# Antibody Fv variants against a methylated-DNA methyltransferase domain protein

A loop tyrosine stands out at this site, which it shares with two glutamates, several glutamines and a set of hydrophobic side chains. The target is a bacterial methylated-DNA-[protein]-cysteine S-methyltransferase DNA binding domain-containing protein.

Target sequence: MSGPLYESIYRLVRQVPPGKVVTYGQVARVVGGCSARMVGFAMAALQEGMNVPWQRVINAKGRISPHGFGYGSALQKQLLEEEGIIFRPDGSIDFDVYGWLPAESFYREE

Starting Fv: VH: EVQLVQSGAEVKKPGESLKISCKGSGYNFINTYYGWVRQMPGKGLEWMGMINLYTGKTYYSEKFKVQVTISADKSISTAYLQWSSLKASDTAMYYCARISWTPNRARLYWGQGTLVTVSS VL: DIVMTQTPLSLSVTPGQPASISCRSSQSLDGDEGKRRLHWYLQKPGQSPQLLIYEVSKRASGVPDRFSGSGSGTDFTLKISRVEAEDVGVYYCMQHSPKLATFGQGTKVEIK

Structure prediction before any mutation:
């Protein structure tokens, strides 16, 4: 079941460029009125054709979260690598290089 | 529902080139892969490889990676399987499969198949 | 690469009797996230393969409840509680990862 909150989350995530990432917490803070966990639920609720680059949302440690969904972290890693992200040997992503900060520009586009 | 339409049956001679196609109907989905599956006469299904429609990145099974070329044109939602020089052993049914990924699932859609016959 | 091994490769069944097909993977298919990557397909004569069971035990839309799947790790089973004439065809187990899928050899089911 999606609603206005989920659509706000999806609109923000669609703005994340290829080769860049945001955290669940960053998305929640920019959207407002939701938690990082609610962002995770919104990602899990995605349907075909919504064209949301869910692979670009990672946890606050700069890592791909283990999902209780589908094909898990191996798919997300593959998609990010195809976009040019290089993971550190410990599996983390350098957020100084690959992080994206959308706050002010997102709201002005609406 | 997504549908896949493959190009028509082919009758070829050894040494000829061939490019067959698989067109997906509907929307362009990010994180969509097109795969190819071979079925030799009377034999089972063999996964050949796939391509990410948006990035163009290919993944081949070891058996097929020097035998065929997989490509795509995302503007028309179409994947291709190509041989530079056909052999009689390439005689088979070739299925395409479209995989659309979300965090929660992958849906696999099959084409109707393209029969390729290679004989003298 | 993960090898999928099916047994038996051929099965001749009296209508109304049960059937059981085994699929063994060369590596555990349980993911880090706890999801299973094993699916079953049926290819009826002259048709494209169609999804029967996904994620080990979930029936695809329109699949009768006489079909069931089970298993974990490396050992998986498809059962048909009462085989009917329309169930004839070749059954494949399949696993897939983001880079590669592999099929079992197939099990041909016939009515005798």
């Amino acid at each position: 079941m999606s609603g206005p909150l989920y659509e706000s989350i999806y609109r923000l995530v669609r703005q994340v460029p290829p080769g860049k990432v945001v955290t669940y917490g960053q998305v929640a803070r920019v959207v407002g009125g939701c938690s990082a966990r609610m962002v995770g639920f919104a990602m899990a609720a995605l349907q075909e054709g919504m064209n949301v680059p869910w692979q670009r949302v990672i946890n606050a440690k700069g890592r791909i979260s283990p999902h209780g969904f589908g094909y898990g972290s191996a798919l997300q890693k593959q998609l990010l690598e195809e976009e040019g992200i290089i993971f550190r040997p410990d599996g983390s992503i350098d957020f100084d290089v690959y992080g994206w900060l959308p706050a002010e520009s997102f709201y002005r586009e609406e | 529902e997504v549908q896949l339409v493959q190009s028509g049956a082919e009758v070829k001679k050894p040494g000829e080139s061939l490019k067959i196609s698989c067109k997906g109907s509907g929307y362009n989905f990010i994180n969509t892969y097109y795969g190819w599956v071979r079925q030799m006469p009377g034999k089972g299904l063999e996964w050949m490889g796939m391509i990410n429609l948006y990035t163009g990145k290919t993944y081949y099974s070891e058996k097929f990676k020097v035998q065929v070329t997989i490509s795509a044109d995302k503007s028309i939602s179409t994947a291709y399987l190509q041989w530079s020089s056909l052999k009689a052993s390439d005689t088979a049914m070739y299925y395409c499969a479209r995989i659309s990924w979300t965090p929660n699932r992958a849906r696999l859609y099959w084409g109707q198949g393209t029969l390729v016959t290679v004989s003298s | 690469d993960i090898v999928m091994t099916q047994t038996p490769l051929s099965l001749s069944v009296t209508p109304g009797q049960p059937a059981s097909i085994s699929c063994r993977s060369s590596q555990s298919l349980d993911g880090d996230e706890g999801k299973r990557r094993l699916h079953w397909y049926l290819q009826k004569p002259g048709q494209s393969p169609q999804l029967l069971i996904y994620e080990v035990s979930k029936r695809a839309s329109g699949v009768p409840d006489r079909f069931s799947g089970s298993g974990s790790g490396t050992d998986f089973t498809l059962k048909i509680s009462r085989v009917e004439a329309e169930d004839v065809g070749v059954y494949y187990c399949m696993q897939h990862s983001p880079k590669l899928a592999t099929f079992g050899q197939g099990t041909k089911v016939e009515i005798k």

All structures and binding outcomes here are computer predictions, not measurements. Numbering is sequential along each chain, without an antibody scheme.

In the starting complex, target Tyr71 lies against heavy-chain Trp101 and Ala106 and hydrogen bonds to light-chain His39 and His96. Target Glu82, on a helix, accepts hydrogen bonds from heavy-chain Tyr33, Asn52, Thr55 and Tyr59, while CDR-H3 covers the loop around target Glu48. Each mutant is compared with its parent, the best design so far.

1. Heavy-chain Asn52Gln, Asn104Met and Arg105Trp together rank worse. In CDR-H3, Met104 and Trp105 add packing against target Ala44, Phe69 and Glu48. In CDR-H2, however, both position 52 and Thr55 lose their hydrogen bonds to target Glu82. The longer glutamine may disrupt a closely fitted polar cluster. The parent stays.

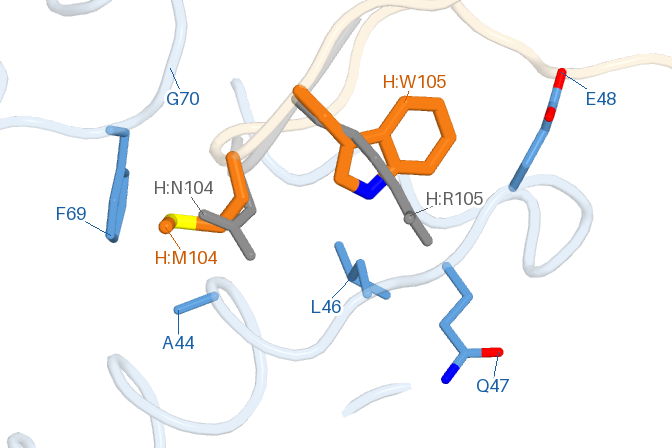
Heavy-chain Asn104Met and Arg105Trp near target Ala44, Glu48 and Phe69, with old side chains gray, new ones orange and target residues blue. The close-ups each come from a single predicted structure, whose polar contacts are dashed; some don't hold up in repeat predictions, and the text doesn't count them.

2. Light-chain Glu33Ala leaves predicted binding essentially unchanged and is not kept. The CDR-L1 glutamate touches target Gly72 and hydrogen bonds to target Ser73, whereas alanine makes no lasting contact. Those bonds apparently contribute little.

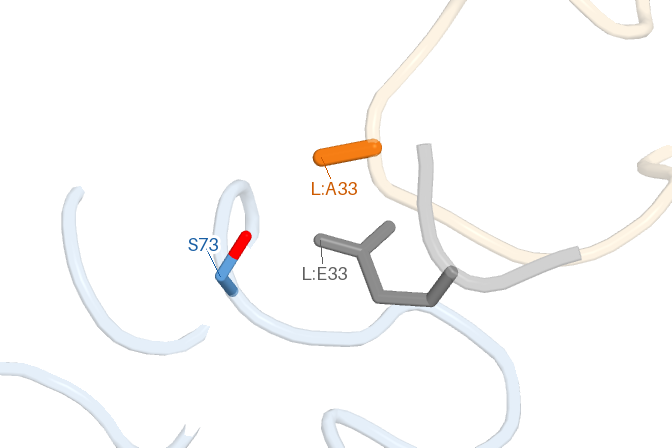
Light-chain Glu33Ala near target Ser73, with the old binder laid onto the new pose.

3. With heavy-chain Pro103Leu and Tyr109Asn plus light-chain Glu33Asn, computed binding goes down. Leucine in CDR-H3 keeps proline's contacts with target Met43 and Trp54 but trades Leu46 and Phe69 for Ala44 and His67. Heavy-chain Asn109 loses the tyrosine's hydrogen bond to target Glu48, and light-chain Asn33 shifts to target His67 and Gly68. Losing the rigid proline may loosen CDR-H3, though no replacement is isolated. The parent stays.

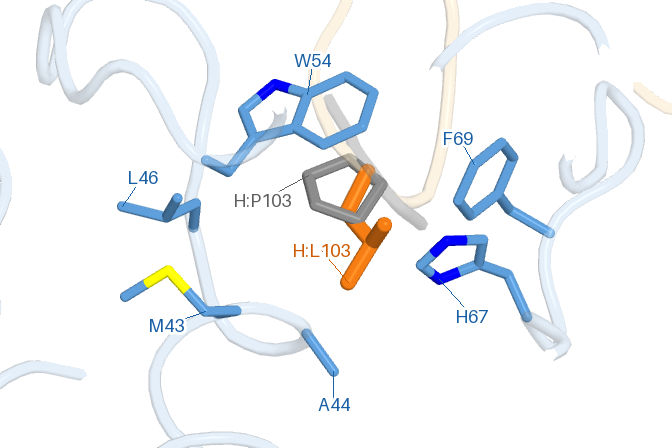
Heavy-chain Pro103Leu among target Met43, Ala44, Leu46, Trp54, His67 and Phe69.

4. Light-chain His96Leu is predicted to bind better and becomes the parent. The CDR-L3 histidine packs against target Tyr71 and hydrogen bonds to it, while leucine only grazes it, so the contacts do not explain the gain. Possibly a nonpolar side chain is cheaper to bury beside the aromatic ring.

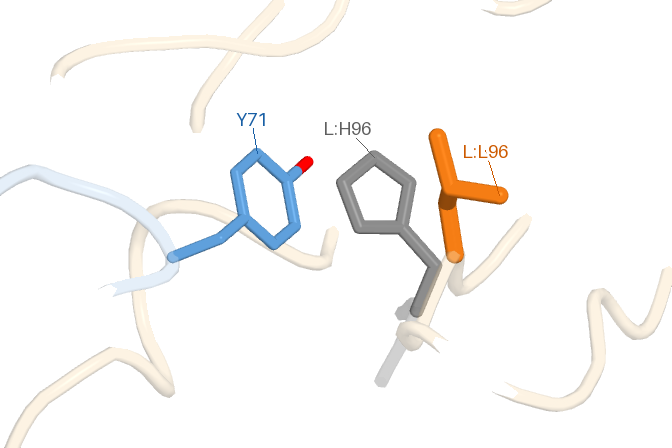
Light-chain His96Leu beside target Tyr71.

5. The mutant with heavy-chain Asn31Arg, Tyr59Ser and Thr102Asn ranks far worse and is dropped. It cannot be placed reliably on the target, so its contacts are unknown. In the parent, Asn31 of CDR-H1 hydrogen bonds to target Gln55, Tyr59 of CDR-H2 engages target Gln78 and Glu82, and Thr102 of CDR-H3 rests on target Glu48. Disturbing all three loops may remove too much support.

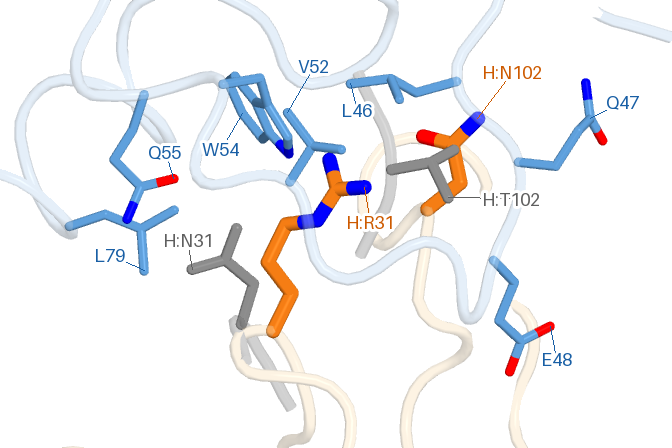
Heavy-chain Asn31Arg and Thr102Asn laid onto the parent's pose, near target Glu48, Gln55 and Leu79.

6. Heavy-chain Asn31Phe, Asn104Leu and Arg105Phe come out behind in the prediction. Phe31 spreads over target Val52, Pro53, Trp54, Gln55 and Leu79 but cannot keep the hydrogen bond to Gln55. Heavy-chain Leu104 exchanges a bond to the target Ala44 backbone for one to Gly70 and packing on Phe69, while heavy-chain Phe105 hardly reaches the target. Added hydrophobic contact seems not to repay the lost side-chain bonds, and the parent stays.

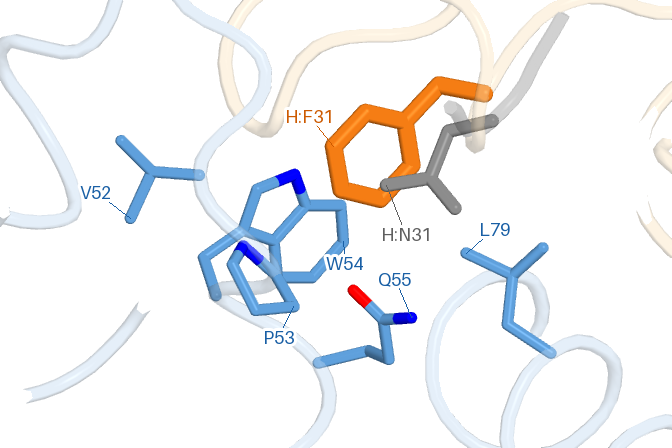
Heavy-chain Asn31Phe with target Val52, Pro53, Trp54, Gln55 and Leu79.

7. Heavy-chain Arg105Gly with light-chain Arg36Ser ranks about level with the parent and is not kept. Arg105 has no stable contact to lose. Ser36 gives up packing on target Gly70 and Tyr71, but neighbouring light-chain Arg37 now meets that tyrosine and may compensate.

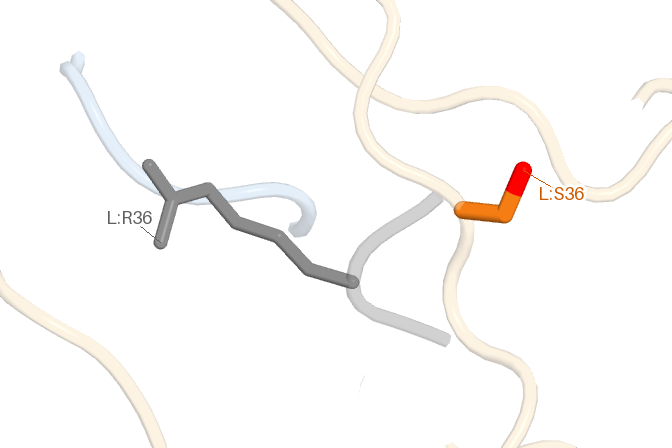
Light-chain Arg36Ser, with the old binder laid onto the new pose and no target residue close enough to draw.

8. Heavy-chain Pro103Leu and Arg107Asp with light-chain Glu33Asp reduce predicted binding. Leu103 again leaves target Leu46 and Phe69 for Met43, Ala44 and His67. Heavy-chain Asp107 replaces a salt bridge to target Glu48 with a nearby like charge, while light-chain position 33 stays marginal. Both repulsion and the loss of proline are plausible causes. The parent stays.

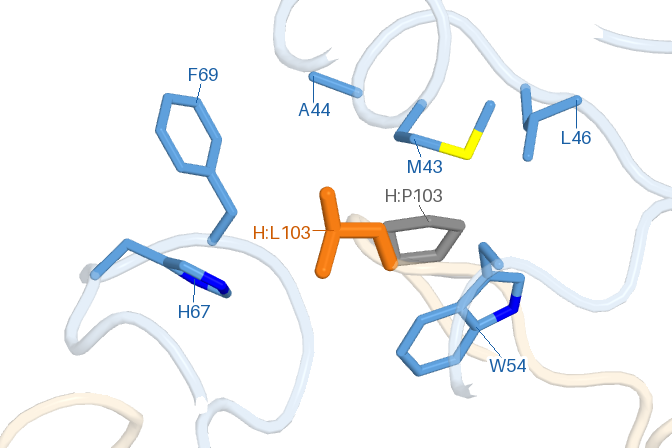
Heavy-chain Pro103Leu with target Met43, Ala44, Leu46, Trp54, His67 and Phe69.

9. For heavy-chain Asn31Arg and Arg105Met with light-chain Arg36Tyr, computed binding goes down sharply, and the mutant is dropped. Arg31 bonds to the backbone of target Val52 instead of to Gln55. Heavy-chain Met105 stays clear of the target, and light-chain Tyr36 still engages target Gly70 and Tyr71. Both mutants carrying heavy-chain Arg31 fall far behind, suggesting that a long, charged side chain fits poorly there.

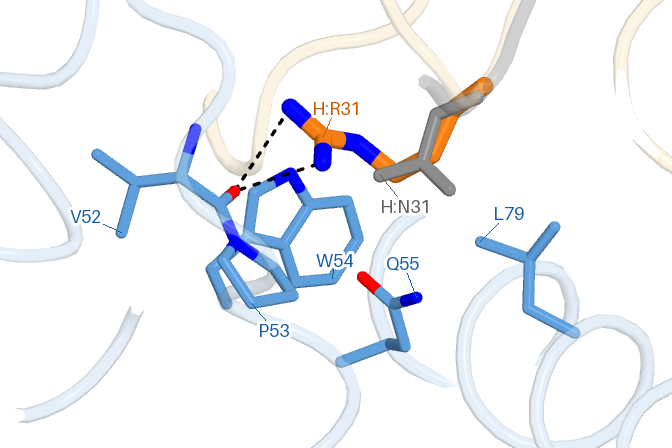
Heavy-chain Asn31Arg near target Val52, Trp54, Gln55 and Leu79.

10. After heavy-chain Trp101Tyr and light-chain Glu33Asp, predicted binding is about unchanged, so the parent stays. Tyr101 covers target Tyr71 and Leu75 as tryptophan does, suggesting that either aromatic ring serves. Light-chain Asp33 gains a bond to the target Gly72 backbone, while heavy-chain Ser100 loses one to target Glu48.

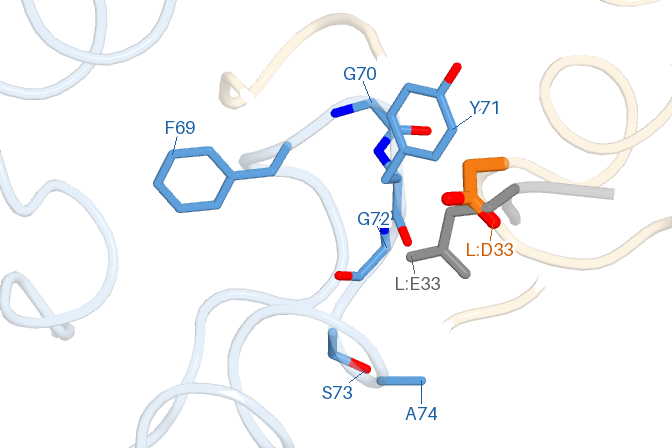
Light-chain Glu33Asp beside target residues Phe69 to Ala74.

11. Heavy-chain Tyr54Asn and Ser100Asp with light-chain Glu33Asp come out ahead in the prediction, and all are carried forward. Asn54 in CDR-H2 sheds faint contacts with target Pro18 and Arg56, and light-chain Asp33 only brushes target Gly72. Heavy-chain Asp100 lies against target Glu48 without serine's hydrogen bond, and heavy-chain Tyr109 also lets go of that glutamate. These changes, including an acid beside an acid, do not explain the gain. It may come from CDR-H1, where Tyr27 newly meets target Glu48 and Gly49, and heavy-chain Phe29 reaches target Asn51.

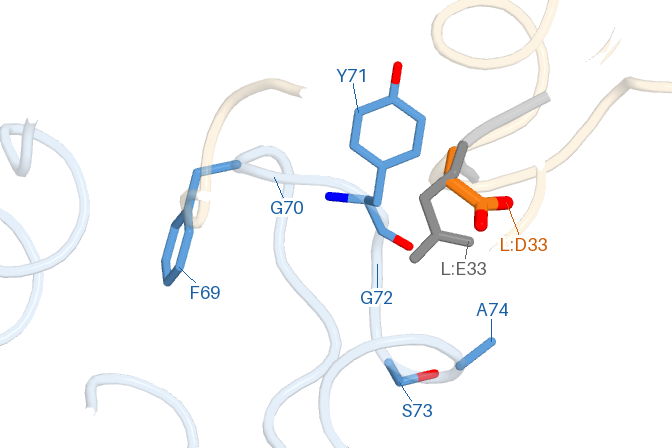
Light-chain Glu33Asp near target Tyr71, Gly72 and Ser73.

12. With heavy-chain Phe29Ser and Asn31His, predicted binding is improved, and this mutant becomes the parent. Ser29 gives up most of phenylalanine's contact with target Glu48, Gly49 and Asn51. Heavy-chain His31 keeps the hydrogen bond to target Gln55 and packs against Trp54 instead of Leu79. Histidine may suit this spot by combining a flat ring with a polar bond, though the two replacements are not separated.

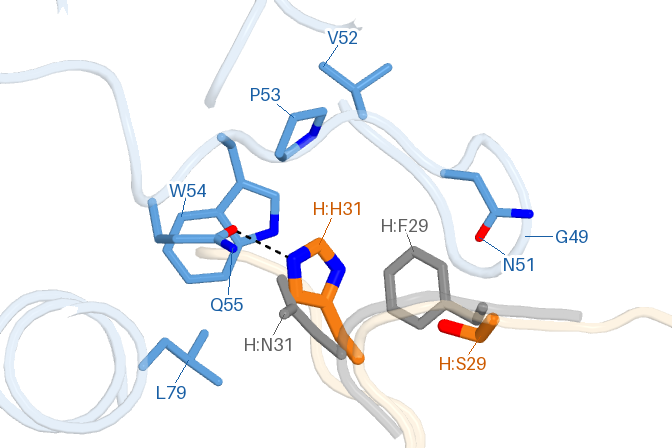
Heavy-chain Asn31His and Phe29Ser near target Gly49, Asn51, Trp54 and Gln55.

13. Heavy-chain Thr32Ile with light-chain Asp32Ser and Arg37Glu ranks about the same and is not kept. None of these positions makes more than a glancing contact before or after. Hydrogen bonds from heavy-chain Asn28 to target Asn51 and from light-chain His39 to target Tyr71 disappear without evident cost.

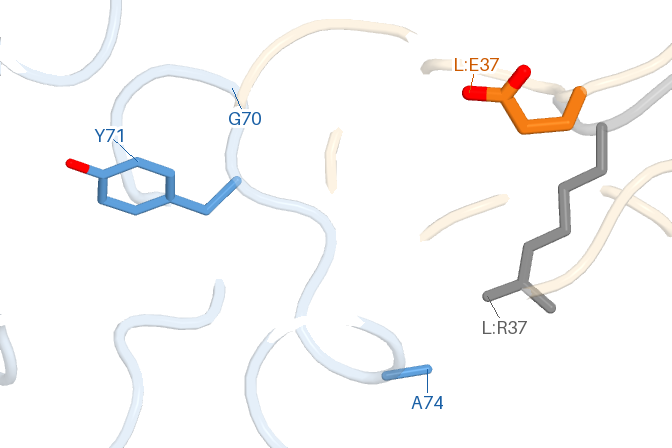
Light-chain Arg37Glu near target Gly70, Tyr71 and Ala74.

14. Heavy-chain Asn28Thr and Arg105Gly with light-chain Asp33Glu leave computed binding roughly level, and the parent stays. Thr28 keeps the bond to target Asn51, which uses the binder's backbone. Heavy-chain Gly105 loses this parent's hydrogen bond to target Gln47 and salt bridge to Glu48, while light-chain Glu33 settles against target Gly72. The arginine's contacts appear dispensable.

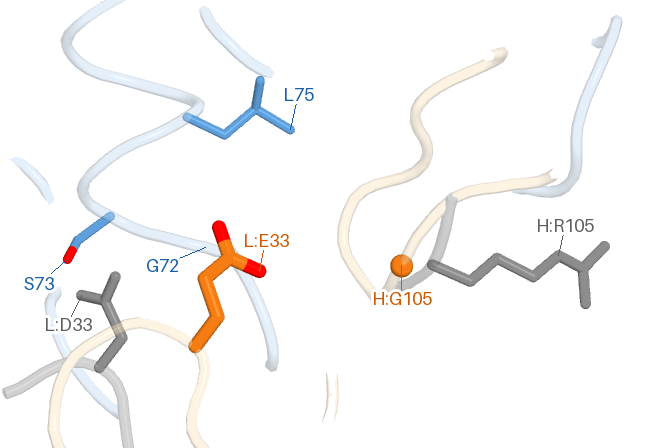
Light-chain Asp33Glu and heavy-chain Arg105Gly with target Gly72, Ser73 and Leu75, the old binder laid onto the new pose.

The best design is mutant 12, predicted to bind far better than the start, with a confidently modelled interface. It carries heavy-chain Phe29Ser, Asn31His, Tyr54Asn and Ser100Asp, and light-chain Glu33Asp and His96Leu.

Final Fv: VH: EVQLVQSGAEVKKPGESLKISCKGSGYNSIHTYYGWVRQMPGKGLEWMGMINLNTGKTYYSEKFKVQVTISADKSISTAYLQWSSLKASDTAMYYCARIDWTPNRARLYWGQGTLVTVSS VL: DIVMTQTPLSLSVTPGQPASISCRSSQSLDGDDGKRRLHWYLQKPGQSPQLLIYEVSKRASGVPDRFSGSGSGTDFTLKISRVEAEDVGVYYCMQLSPKLATFGQGTKVEIK

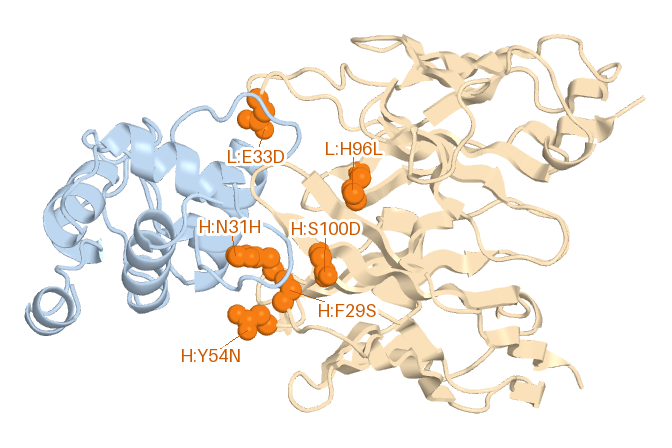
The final complex, with the target pale blue, the binder pale orange and side chains that differ from the start as orange spheres.

The predictions favor a binder that surrounds target Glu82 with hydrogen-bond donors, here heavy-chain Tyr33, Asn52, Thr55 and Tyr59. Target Gln55 is best met by a compact polar residue at heavy-chain 31, either asparagine or histidine, the latter also packing against target Trp54. Around target Tyr71, they favor an aromatic ring at heavy-chain 101 and leucine at light-chain 96, the only improvement traced to a single replacement. They also favor keeping heavy-chain Pro103 against target Leu46 and Trp54, and heavy-chain Arg107 beside target Glu48. Light-chain 33 and heavy-chain 105 tolerate small side chains. On the evidence of combined replacements, the heavy-chain residues to avoid are arginine or phenylalanine at 31, glutamine at 52, leucine at 103 and aspartate at 107.